# An antibody Fv against DNA polymerase III subunit delta

The surface this binder covers is formed by the target's N-terminal tail, the helix that follows it, and parts of neighbouring helices. The target is DNA polymerase III subunit delta from Rhodobacterales, possibly just one domain of it. All structures and binding outcomes here are computed predictions, and none comes from an experiment.

Target sequence: MLDILTYIAGIDRPKLLVKAARIGADTYHRDRHLPRLLRSAGAPKSALSLLKLAEIEADLNTQRVAKDATYSVTRHVAVLSAIVGEARLMQAAARE

Starting Fv: VH: EVQLVESGGGLVKPGGSLKLSCAASGFTFSKASMSWVRQSPEKRLEWVAEVFINGGITYYPDTLTGRFTISRDNAKNTLYLEMTSLRSEDTAMYYCASATNARYYWGQGTLVTVSA VL: DIVMTQSPSSLAVSVGEKVTMSCRSSQSLLSELLGLNALAWFQQKPGQSPKMLIYWASRRQSGVPDRFTGSGSGTDFTLTISSVQAEDLAVYYCKQFKRGDTFGGGTKLEIK

Modelled complex:
Amino acid sequence: MLDILTYIAGIDRPKLLVKAARIGADTYHRDRHLPRLLRSAGAPKSALSLLKLAEIEADLNTQRVAKDATYSVTRHVAVLSAIVGEARLMQAAARE
Amino acid sequence: EVQLVESGGGLVKPGGSLKLSCAASGFTFSKASMSWVRQSPEKRLEWVAEVFINGGITYYPDTLTGRFTISRDNAKNTLYLEMTSLRSEDTAMYYCASATNARYYWGQGTLVTVSA
Amino acid sequence: DIVMTQSPSSLAVSVGEKVTMSCRSSQSLLSELLGLNALAWFQQKPGQSPKMLIYWASRRQSGVPDRFTGSGSGTDFTLTISSVQAEDLAVYYCKQFKRGDTFGGGTKLEIK
Repeated sequence: MLDILTYIAGIDRPKLLVKAARIGADTYHRDRHLPRLLRSAGAPKSALSLLKLAEIEADLNTQRVAKDATYSVTRHVAVLSAIVGEARLMQAAARE
Repeated sequence: EVQLVESGGGLVKPGGSLKLSCAASGFTFSKASMSWVRQSPEKRLEWVAEVFINGGITYYPDTLTGRFTISRDNAKNTLYLEMTSLRSEDTAMYYCASATNARYYWGQGTLVTVSA
Repeated sequence: DIVMTQSPSSLAVSVGEKVTMSCRSSQSLLSELLGLNALAWFQQKPGQSPKMLIYWASRRQSGVPDRFTGSGSGTDFTLTISSVQAEDLAVYYCKQFKRGDTFGGGTKLEIK
């Protein structure tokens, strides 16, 4: 069964990339970081933001595996950090 | 109130085909992942198919790949399961399931019986 | 595929007793990205559809009584009912959702 958090739980990436993303999530601020990552004027609700970030992340991972010259590890870490940050926010809201 | 109502079950001979439907209401269908889960007469639960919220990504267990096709019509709030080449071991209660807002909902099921 | 094994297959207890049942996976259910275990517990009362009790190994769904507790990590998980009530008569299933979905065989709880 796939909701967006379940999809994210199945993401399997190299351990160093995951570690960097989790550290980056500790300083993630959605109002500051999310518009730049999504190339949008605002910060959509967490569920929509996670969907958009997951699409971007999938493209970045395809670039990484294909060793594409345009691949940016810095951008990949930033996107994964935002995914972790948004997932934390969404799970915190669900507890209410 | 979330409701999932399955239909389309029935008796079919081996090798036959069926198309199940699930009418959904009480939530934003286009933002929910949808799945089919079946329960055998022996009460074993088995995931049959899932479709991601955008409809373009589908998943099946390896044992069922090629025989079953999940699809969704977000305009009609309806989930489908197309089953072909049915076998006696496909006899089960077929449930529609939805995951939305960290909640998991099941329909009441539709019975599929595959028997000569 | 990840294989899910539940034990015991059935048990019978009296109202008020504590019940513990086990769910074991063939592979770790820990999502390293999220730091959470992709395991859910479902309750199926006679004649009813399954209902989710526990999500992410330990998080109760809204409306689930506090007597239901999920615990464990990695490959070993436990559902505990601290003081069984008559309405807890059901089959209990665990399900992994890290790679597809796989259900355990269930634990049938009977009330003496």

The prefixes H: and L: mark the binder's heavy and light chains, and unprefixed residues belong to the target. Numbering runs sequentially along each chain rather than following an antibody scheme. Each variant is built on, and compared with, the best design so far, called the reference.

## H:S35G/L:L33I/L:L34Y

Does H:S35G/L:L33I/L:L34Y outperform the starting design in predicted binding? No, it underperforms by a wide margin.

In the reference, CDR-L1 residue L:L33 rests against I11, L80 and V84, and L:L34 against I8 and A9. Both hydrogen-bond to R22 through their backbones, while H:S35 only grazes M1. The variant has no reliable pose, so its contacts cannot be read. Earlier branching at L:33 or a bulky ring at L:34 may fit this hydrophobic patch poorly. The starting design stays.

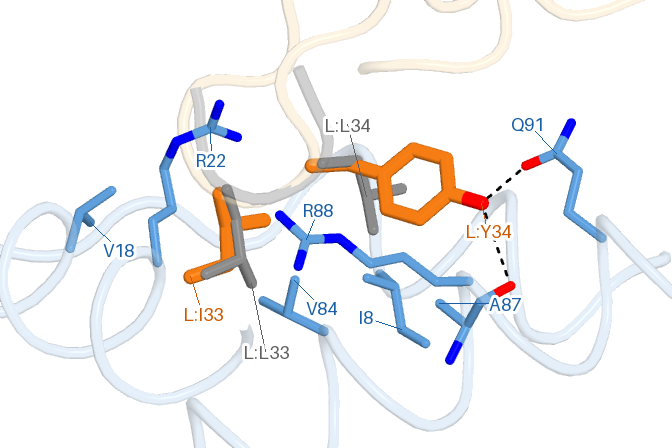
L:L33I/L:L34Y near I8, R22, V84 and A87, with old side chains gray, new ones orange and target residues blue. These views use one predicted model apiece and draw its polar contacts as dashes; only those that persist from model to model count as bonds in the text.

## L:L34R/L:G35E/L:K95L

Would L:L34R/L:G35E/L:K95L change predicted binding? Yes, it becomes much weaker.

L:R34 keeps I8 but trades A9 for A87, placing a charge among nonpolar residues. L:E35 forms a salt bridge with R22, which glycine hardly reached, and L:95 in CDR-L3 remains marginal to M1. Hydrogen bonds from L:L33 to R22 and L:Y55 to D3 disappear. Losing the leucine at L:34 is a plausible cause, though it is not tested alone. The reference is unchanged.

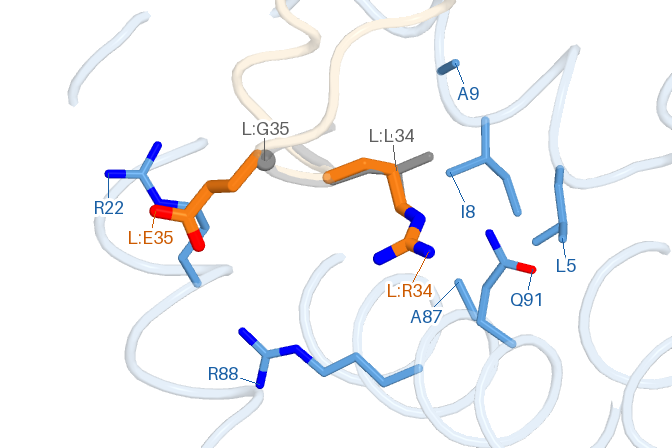
L:L34R/L:G35E beside I8, A9, R22 and A87.

## H:A99P/L:S31T

Does H:A99P/L:S31T push predicted affinity up or down? Down.

H:A99 in CDR-H3 lies against M1, whereas proline only brushes D3. L:T31 still touches A9 but lacks the serine's hydrogen bond to its backbone, despite retaining a hydroxyl. H:F52 also leaves L51. Any of these losses could contribute, and neither change is kept.

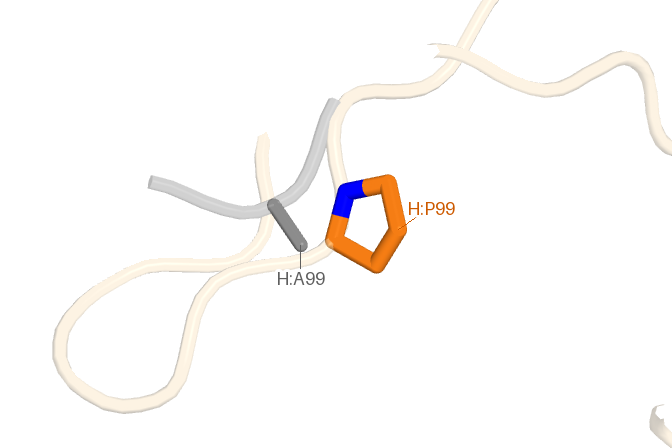
H:A99P, with the old binder laid onto the new pose and no target residue close enough to draw.

## H:S33G/H:A99D/L:G35E

Is H:S33G/H:A99D/L:G35E predicted to bind more strongly? Yes, it appears to.

In CDR-H1, H:S33 touches L2 and bonds to its backbone; glycine substitutes a backbone-to-backbone hydrogen bond. H:D99 contacts L2 instead of M1, and H:N101 gains a backbone bond to D3. L:E35 again pairs with R22. These gains seem to outweigh the like charges of H:D99 and D3 and the lost bonds of L:L33 to R22 and L:Y55 to D3. This variant becomes the reference.

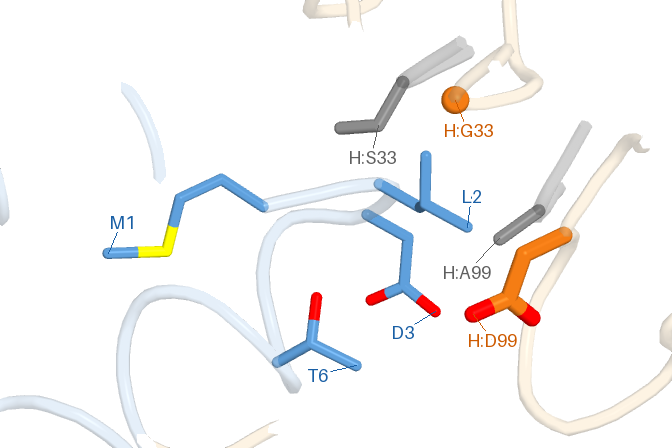
H:A99D/H:S33G alongside M1, L2, D3 and T6.

## H:N101F/L:A38V

Is it fair to say that H:N101F/L:A38V beats the reference in predicted binding? No, it falls behind.

H:N101 in CDR-H3 gives up its backbone bond to D3, and the phenylalanine settles against L5, M90 and A94. L:V38 just reaches A9, where alanine had no consistent contact, and L:S31 gains a bond to the A9 backbone. The contacts do not readily explain the decline, but added hydrophobic contact is evidently no guarantee. Both changes are dropped.

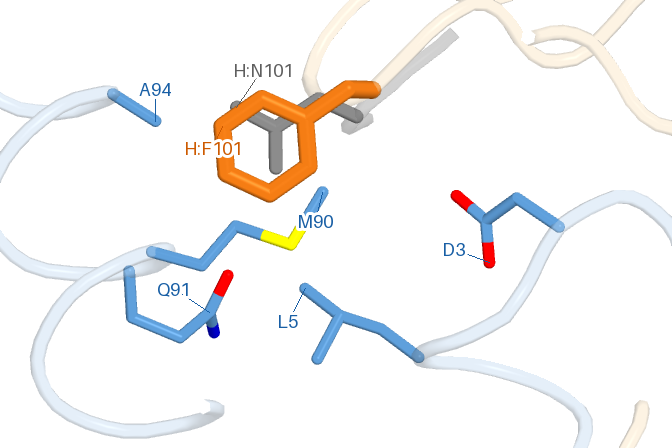
H:N101F among D3, L5, M90 and A94.

## H:F52L/H:I53F/L:F97Y

Would H:F52L/H:I53F/L:F97Y bind any differently in the prediction? Yes, more strongly.

The aromatic ring moves one step along CDR-H2. H:F52 covers D3, I4 and L51, while its leucine replacement only skims D3 and L51. H:F53 takes up L51, which isoleucine did not hold steadily. L:Y97 preserves the T6 contact. L:L33 regains its bond to R22 as L:E32 loses one, and L:S31 bonds to A9. The ring may be better placed at H:53, though credit belongs to the set. All three changes carry forward.

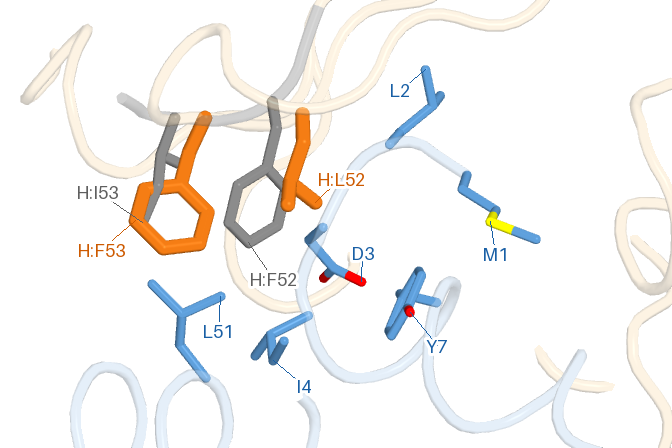
H:F52L/H:I53F near D3, I4, Y7 and L51.

## L:E32G/L:E35G/L:R59N/L:K98L

Which way does L:E32G/L:E35G/L:R59N/L:K98L move predicted affinity? Neither way, it seems.

The salt bridges from L:E35 to R22 and L:K98 to D12 vanish, and L:L98 leans on A9 instead. L:N59 in CDR-L2 removes a positive charge near R95, while L:32 stays peripheral. New hydrogen bonds link L:L34 to R22 and L:R99 to G10. Gains and losses may cancel, but neither salt bridge looks indispensable. The reference stands.

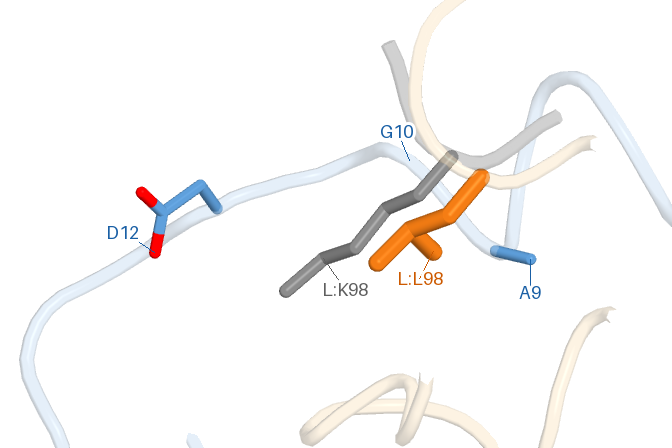
L:K98L next to A9, G10 and D12.

## H:G33S/H:I57H/H:Y104N/L:E35G

Is H:G33S/H:I57H/H:Y104N/L:E35G predicted to bind more tightly? No, it appears weaker.

H:I57 in CDR-H2 lies on Y7, but histidine shifts to L51. Shortening H:Y104 in CDR-H3 removes its contact with L2, which H:E50 also loses, and H:S33 only skirts the tail. The L:E35 salt bridge goes too. Since the previous variant tolerated that loss, reduced packing around L2 and Y7 is the likelier explanation. None of these changes is retained.

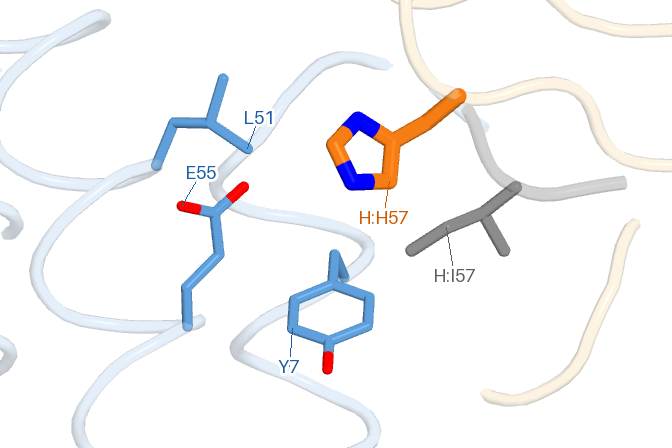
H:I57H with Y7, L51 and E55.

## H:K31D/L:A38Q

Does H:K31D/L:A38Q surpass the reference in predicted binding? It does.

Neither original residue has a stable target contact. H:D31 in CDR-H1 brings a complementary charge to the fringe of K45, and L:Q38 in CDR-L1 is long enough to rest on A9. H:F53 adds I4, H:Y59 adds L2, and H:D99 bonds to the D3 backbone. A closer overall fit may explain the gain, which comes even though L:K98 and L:R99 lose their salt bridges to D12. This is the new reference.

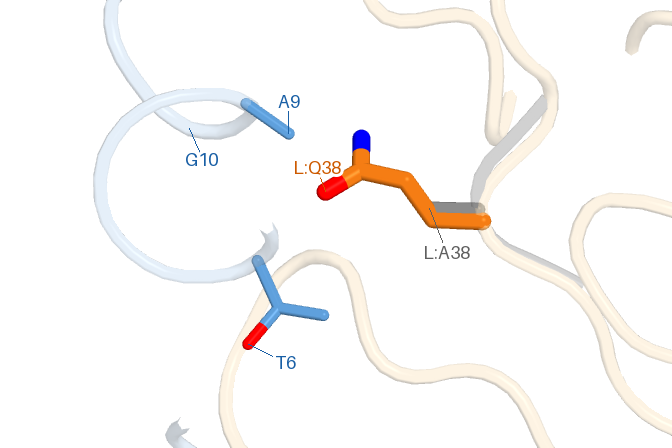
L:A38Q beside T6, A9 and G10.

## H:L52V/H:F53M/H:Y59N

Would H:L52V/H:F53M/H:Y59N alter predicted binding? No, essentially not.

Valine touches L2 as leucine does. Methionine keeps the phenylalanine's contacts with A47 and L51 but not I4, and H:N59 largely releases L2. At M1, L:K95 comes in as H:E50 drops away. This part of CDR-H2 seems to accept more than one nonpolar shape. The reference is kept.

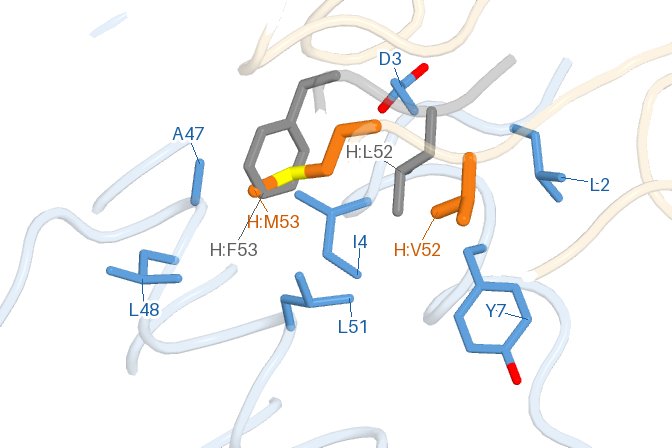
H:F53M/H:L52V facing L2, I4, A47 and L51.

## H:L52E/L:E35P/L:D101E

Does H:L52E/L:E35P/L:D101E raise or lower predicted affinity? It lowers it sharply.

No dependable pose emerges, so only the old contacts offer clues. Glutamate puts a charge where H:L52 meets L2, close to the acidic D3. Proline removes the R22 salt bridge and constrains the CDR-L1 backbone. Lengthening L:D101 in CDR-L3 could disturb its hydrogen bond to the M1 backbone. Any of these might be responsible, and all are discarded.

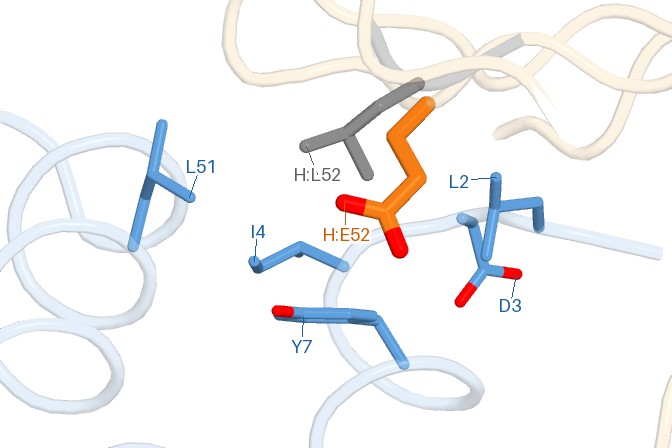
H:L52E near L2, D3, I4 and Y7, with the variant laid onto the earlier design's pose.

## H:N54D/H:A102M/L:R59N/L:K98L

Is H:N54D/H:A102M/L:R59N/L:K98L expected to bind more strongly? Yes, it appears stronger.

In CDR-H3, H:A102 makes a backbone bond to D3, whereas methionine offers flexible, nonpolar contact with M1. H:D54 remains marginal to L51, and L:L98 merely approaches A9 and G10. L:N59 removes the like charge beside R95. The last helix becomes more engaged: L:L36 and L:W56 meet Q91, and L:Y55 bonds to the A94 backbone. This may offset the D3 hydrogen bonds lost by H:D99, H:N101 and H:102.

The two light-chain changes appeared earlier in a neutral variant, but with different companions, so no single cause is established. All four enter the reference.

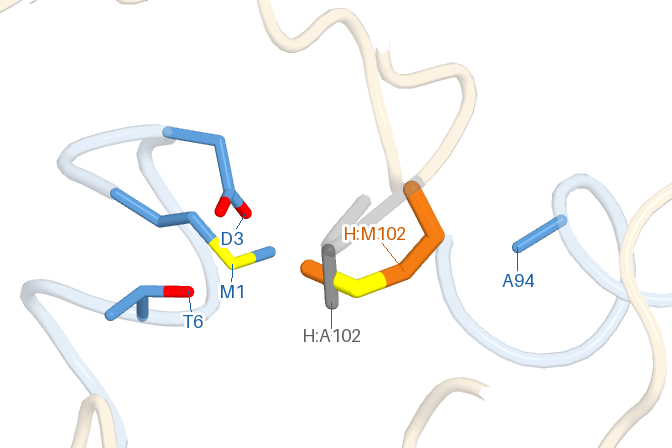
H:A102M among M1, D3, T6 and A94.

## L:L33P/L:N59F

Does L:L33P/L:N59F do better than the reference in predicted binding? No, it does worse.

Proline retains only I11, losing the leucine's reach to L80 and V84 and its backbone bond to R22. L:L34 also slips off I8. L:F59 lies against R95, which asparagine scarcely touched, but H:N101 stops packing against M90 and L:Y55 loses its bond to A94. The loosened CDR-L1 packing is a likely contributor. The reference holds.

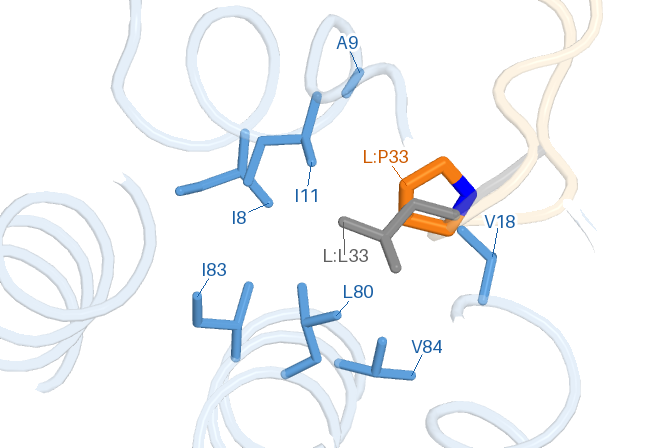
L:L33P near I8, I11, L80 and V84.

## H:L52Y/H:D54L/H:N101W/L:E35D

Would H:L52Y/H:D54L/H:N101W/L:E35D make a difference to predicted binding? Yes, it becomes far weaker.

Tyrosine at H:52 keeps I4 but swaps L2 for Y7, and H:L54 makes fuller contact with L51. H:F53 loses A47, and H:I57 loses Y7. H:N101 touches M90 and A94 and bonds to the M90 backbone; tryptophan touches A47 and M90 without that bond. L:D35 preserves the R22 salt bridge. The larger side chains may displace their neighbours, and both variants with an aromatic H:101 fare poorly. Nothing is carried forward.

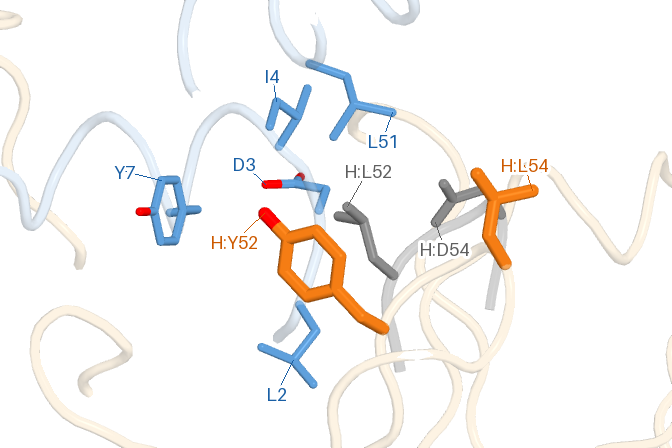
H:L52Y/H:D54L beside L2, I4, Y7 and L51.

## H:V51T/L:E32D

Does H:V51T/L:E32D shift predicted affinity up or down? In neither direction, apparently.

H:51 in CDR-H2 barely reaches L2 as either valine or threonine. Shortening L:E32 drops a faint contact with K15 and leaves those with V18 and R22. Modest changes at the rim probably have little to disturb, and the reference remains.

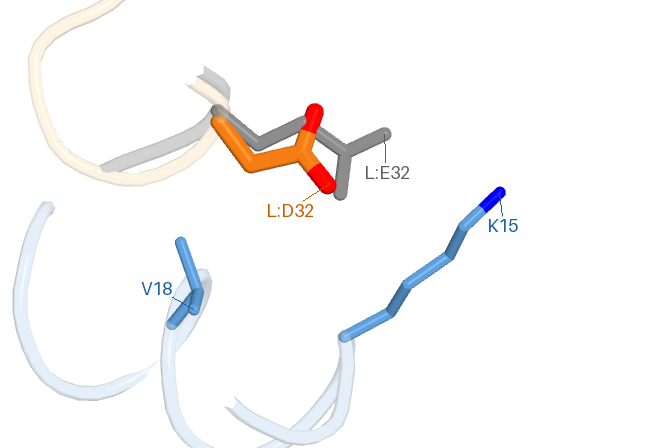
L:E32D near K15 and V18.

## The resulting design

The best design is the one formed by adding H:N54D/H:A102M/L:R59N/L:K98L. It also carries H:S33G/H:A99D/L:G35E, H:F52L/H:I53F/L:F97Y and H:K31D/L:A38Q. It is predicted to bind far better than the starting Fv, with a confidently modelled interface.

Final Fv: VH: EVQLVESGGGLVKPGGSLKLSCAASGFTFSDAGMSWVRQSPEKRLEWVAEVLFDGGITYYPDTLTGRFTISRDNAKNTLYLEMTSLRSEDTAMYYCASDTNMRYYWGQGTLVTVSA VL: DIVMTQSPSSLAVSVGEKVTMSCRSSQSLLSELLELNQLAWFQQKPGQSPKMLIYWASNRQSGVPDRFTGSGSGTDFTLTISSVQAEDLAVYYCKQYLRGDTFGGGTKLEIK

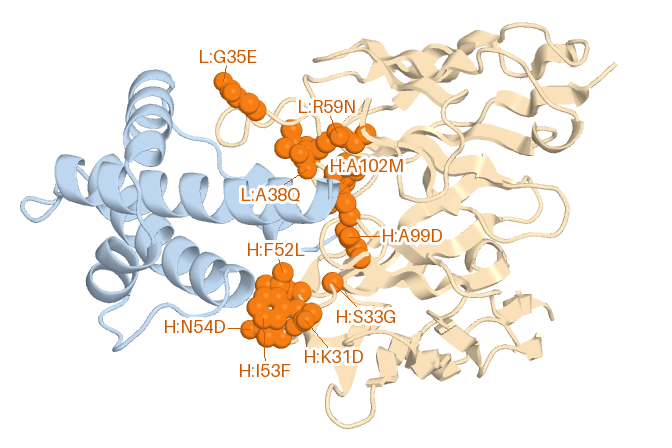
The whole final complex, with the target pale blue, the binder pale orange and side chains that differ from the start as orange spheres.

## What this target wants from a binder

Because the changes come in groups, preferences at single positions are inferences.

The predictions favor leucines at L:33 and L:34, covering I8, A9, I11, L80 and V84. They also favor enclosing the target's tail, with H:M102, H:Y104 and L:Y97 around M1, and the acidic H:E50 and L:D101 bonding to its backbone.

In CDR-H2, they favor a modest aliphatic residue at H:52 for L2, phenylalanine or methionine at H:53 for A47 and L51, and isoleucine at H:57 for Y7. Polar side chains suit the places where target backbone is available: L:S31 at A9, H:N101 at M90 and L:Y55 at A94. Nearby, L:Q38 rests on A9 and L:W56 spans L5 and the last helix. Salt bridges to D12 and R22 seem negotiable.

The predictions argue against replacing either of the two CDR-L1 leucines, putting a charge or tyrosine at H:52, or placing an aromatic ring at H:101. Every variant that introduces proline, at H:99, L:33 or L:35, is also predicted to bind more weakly.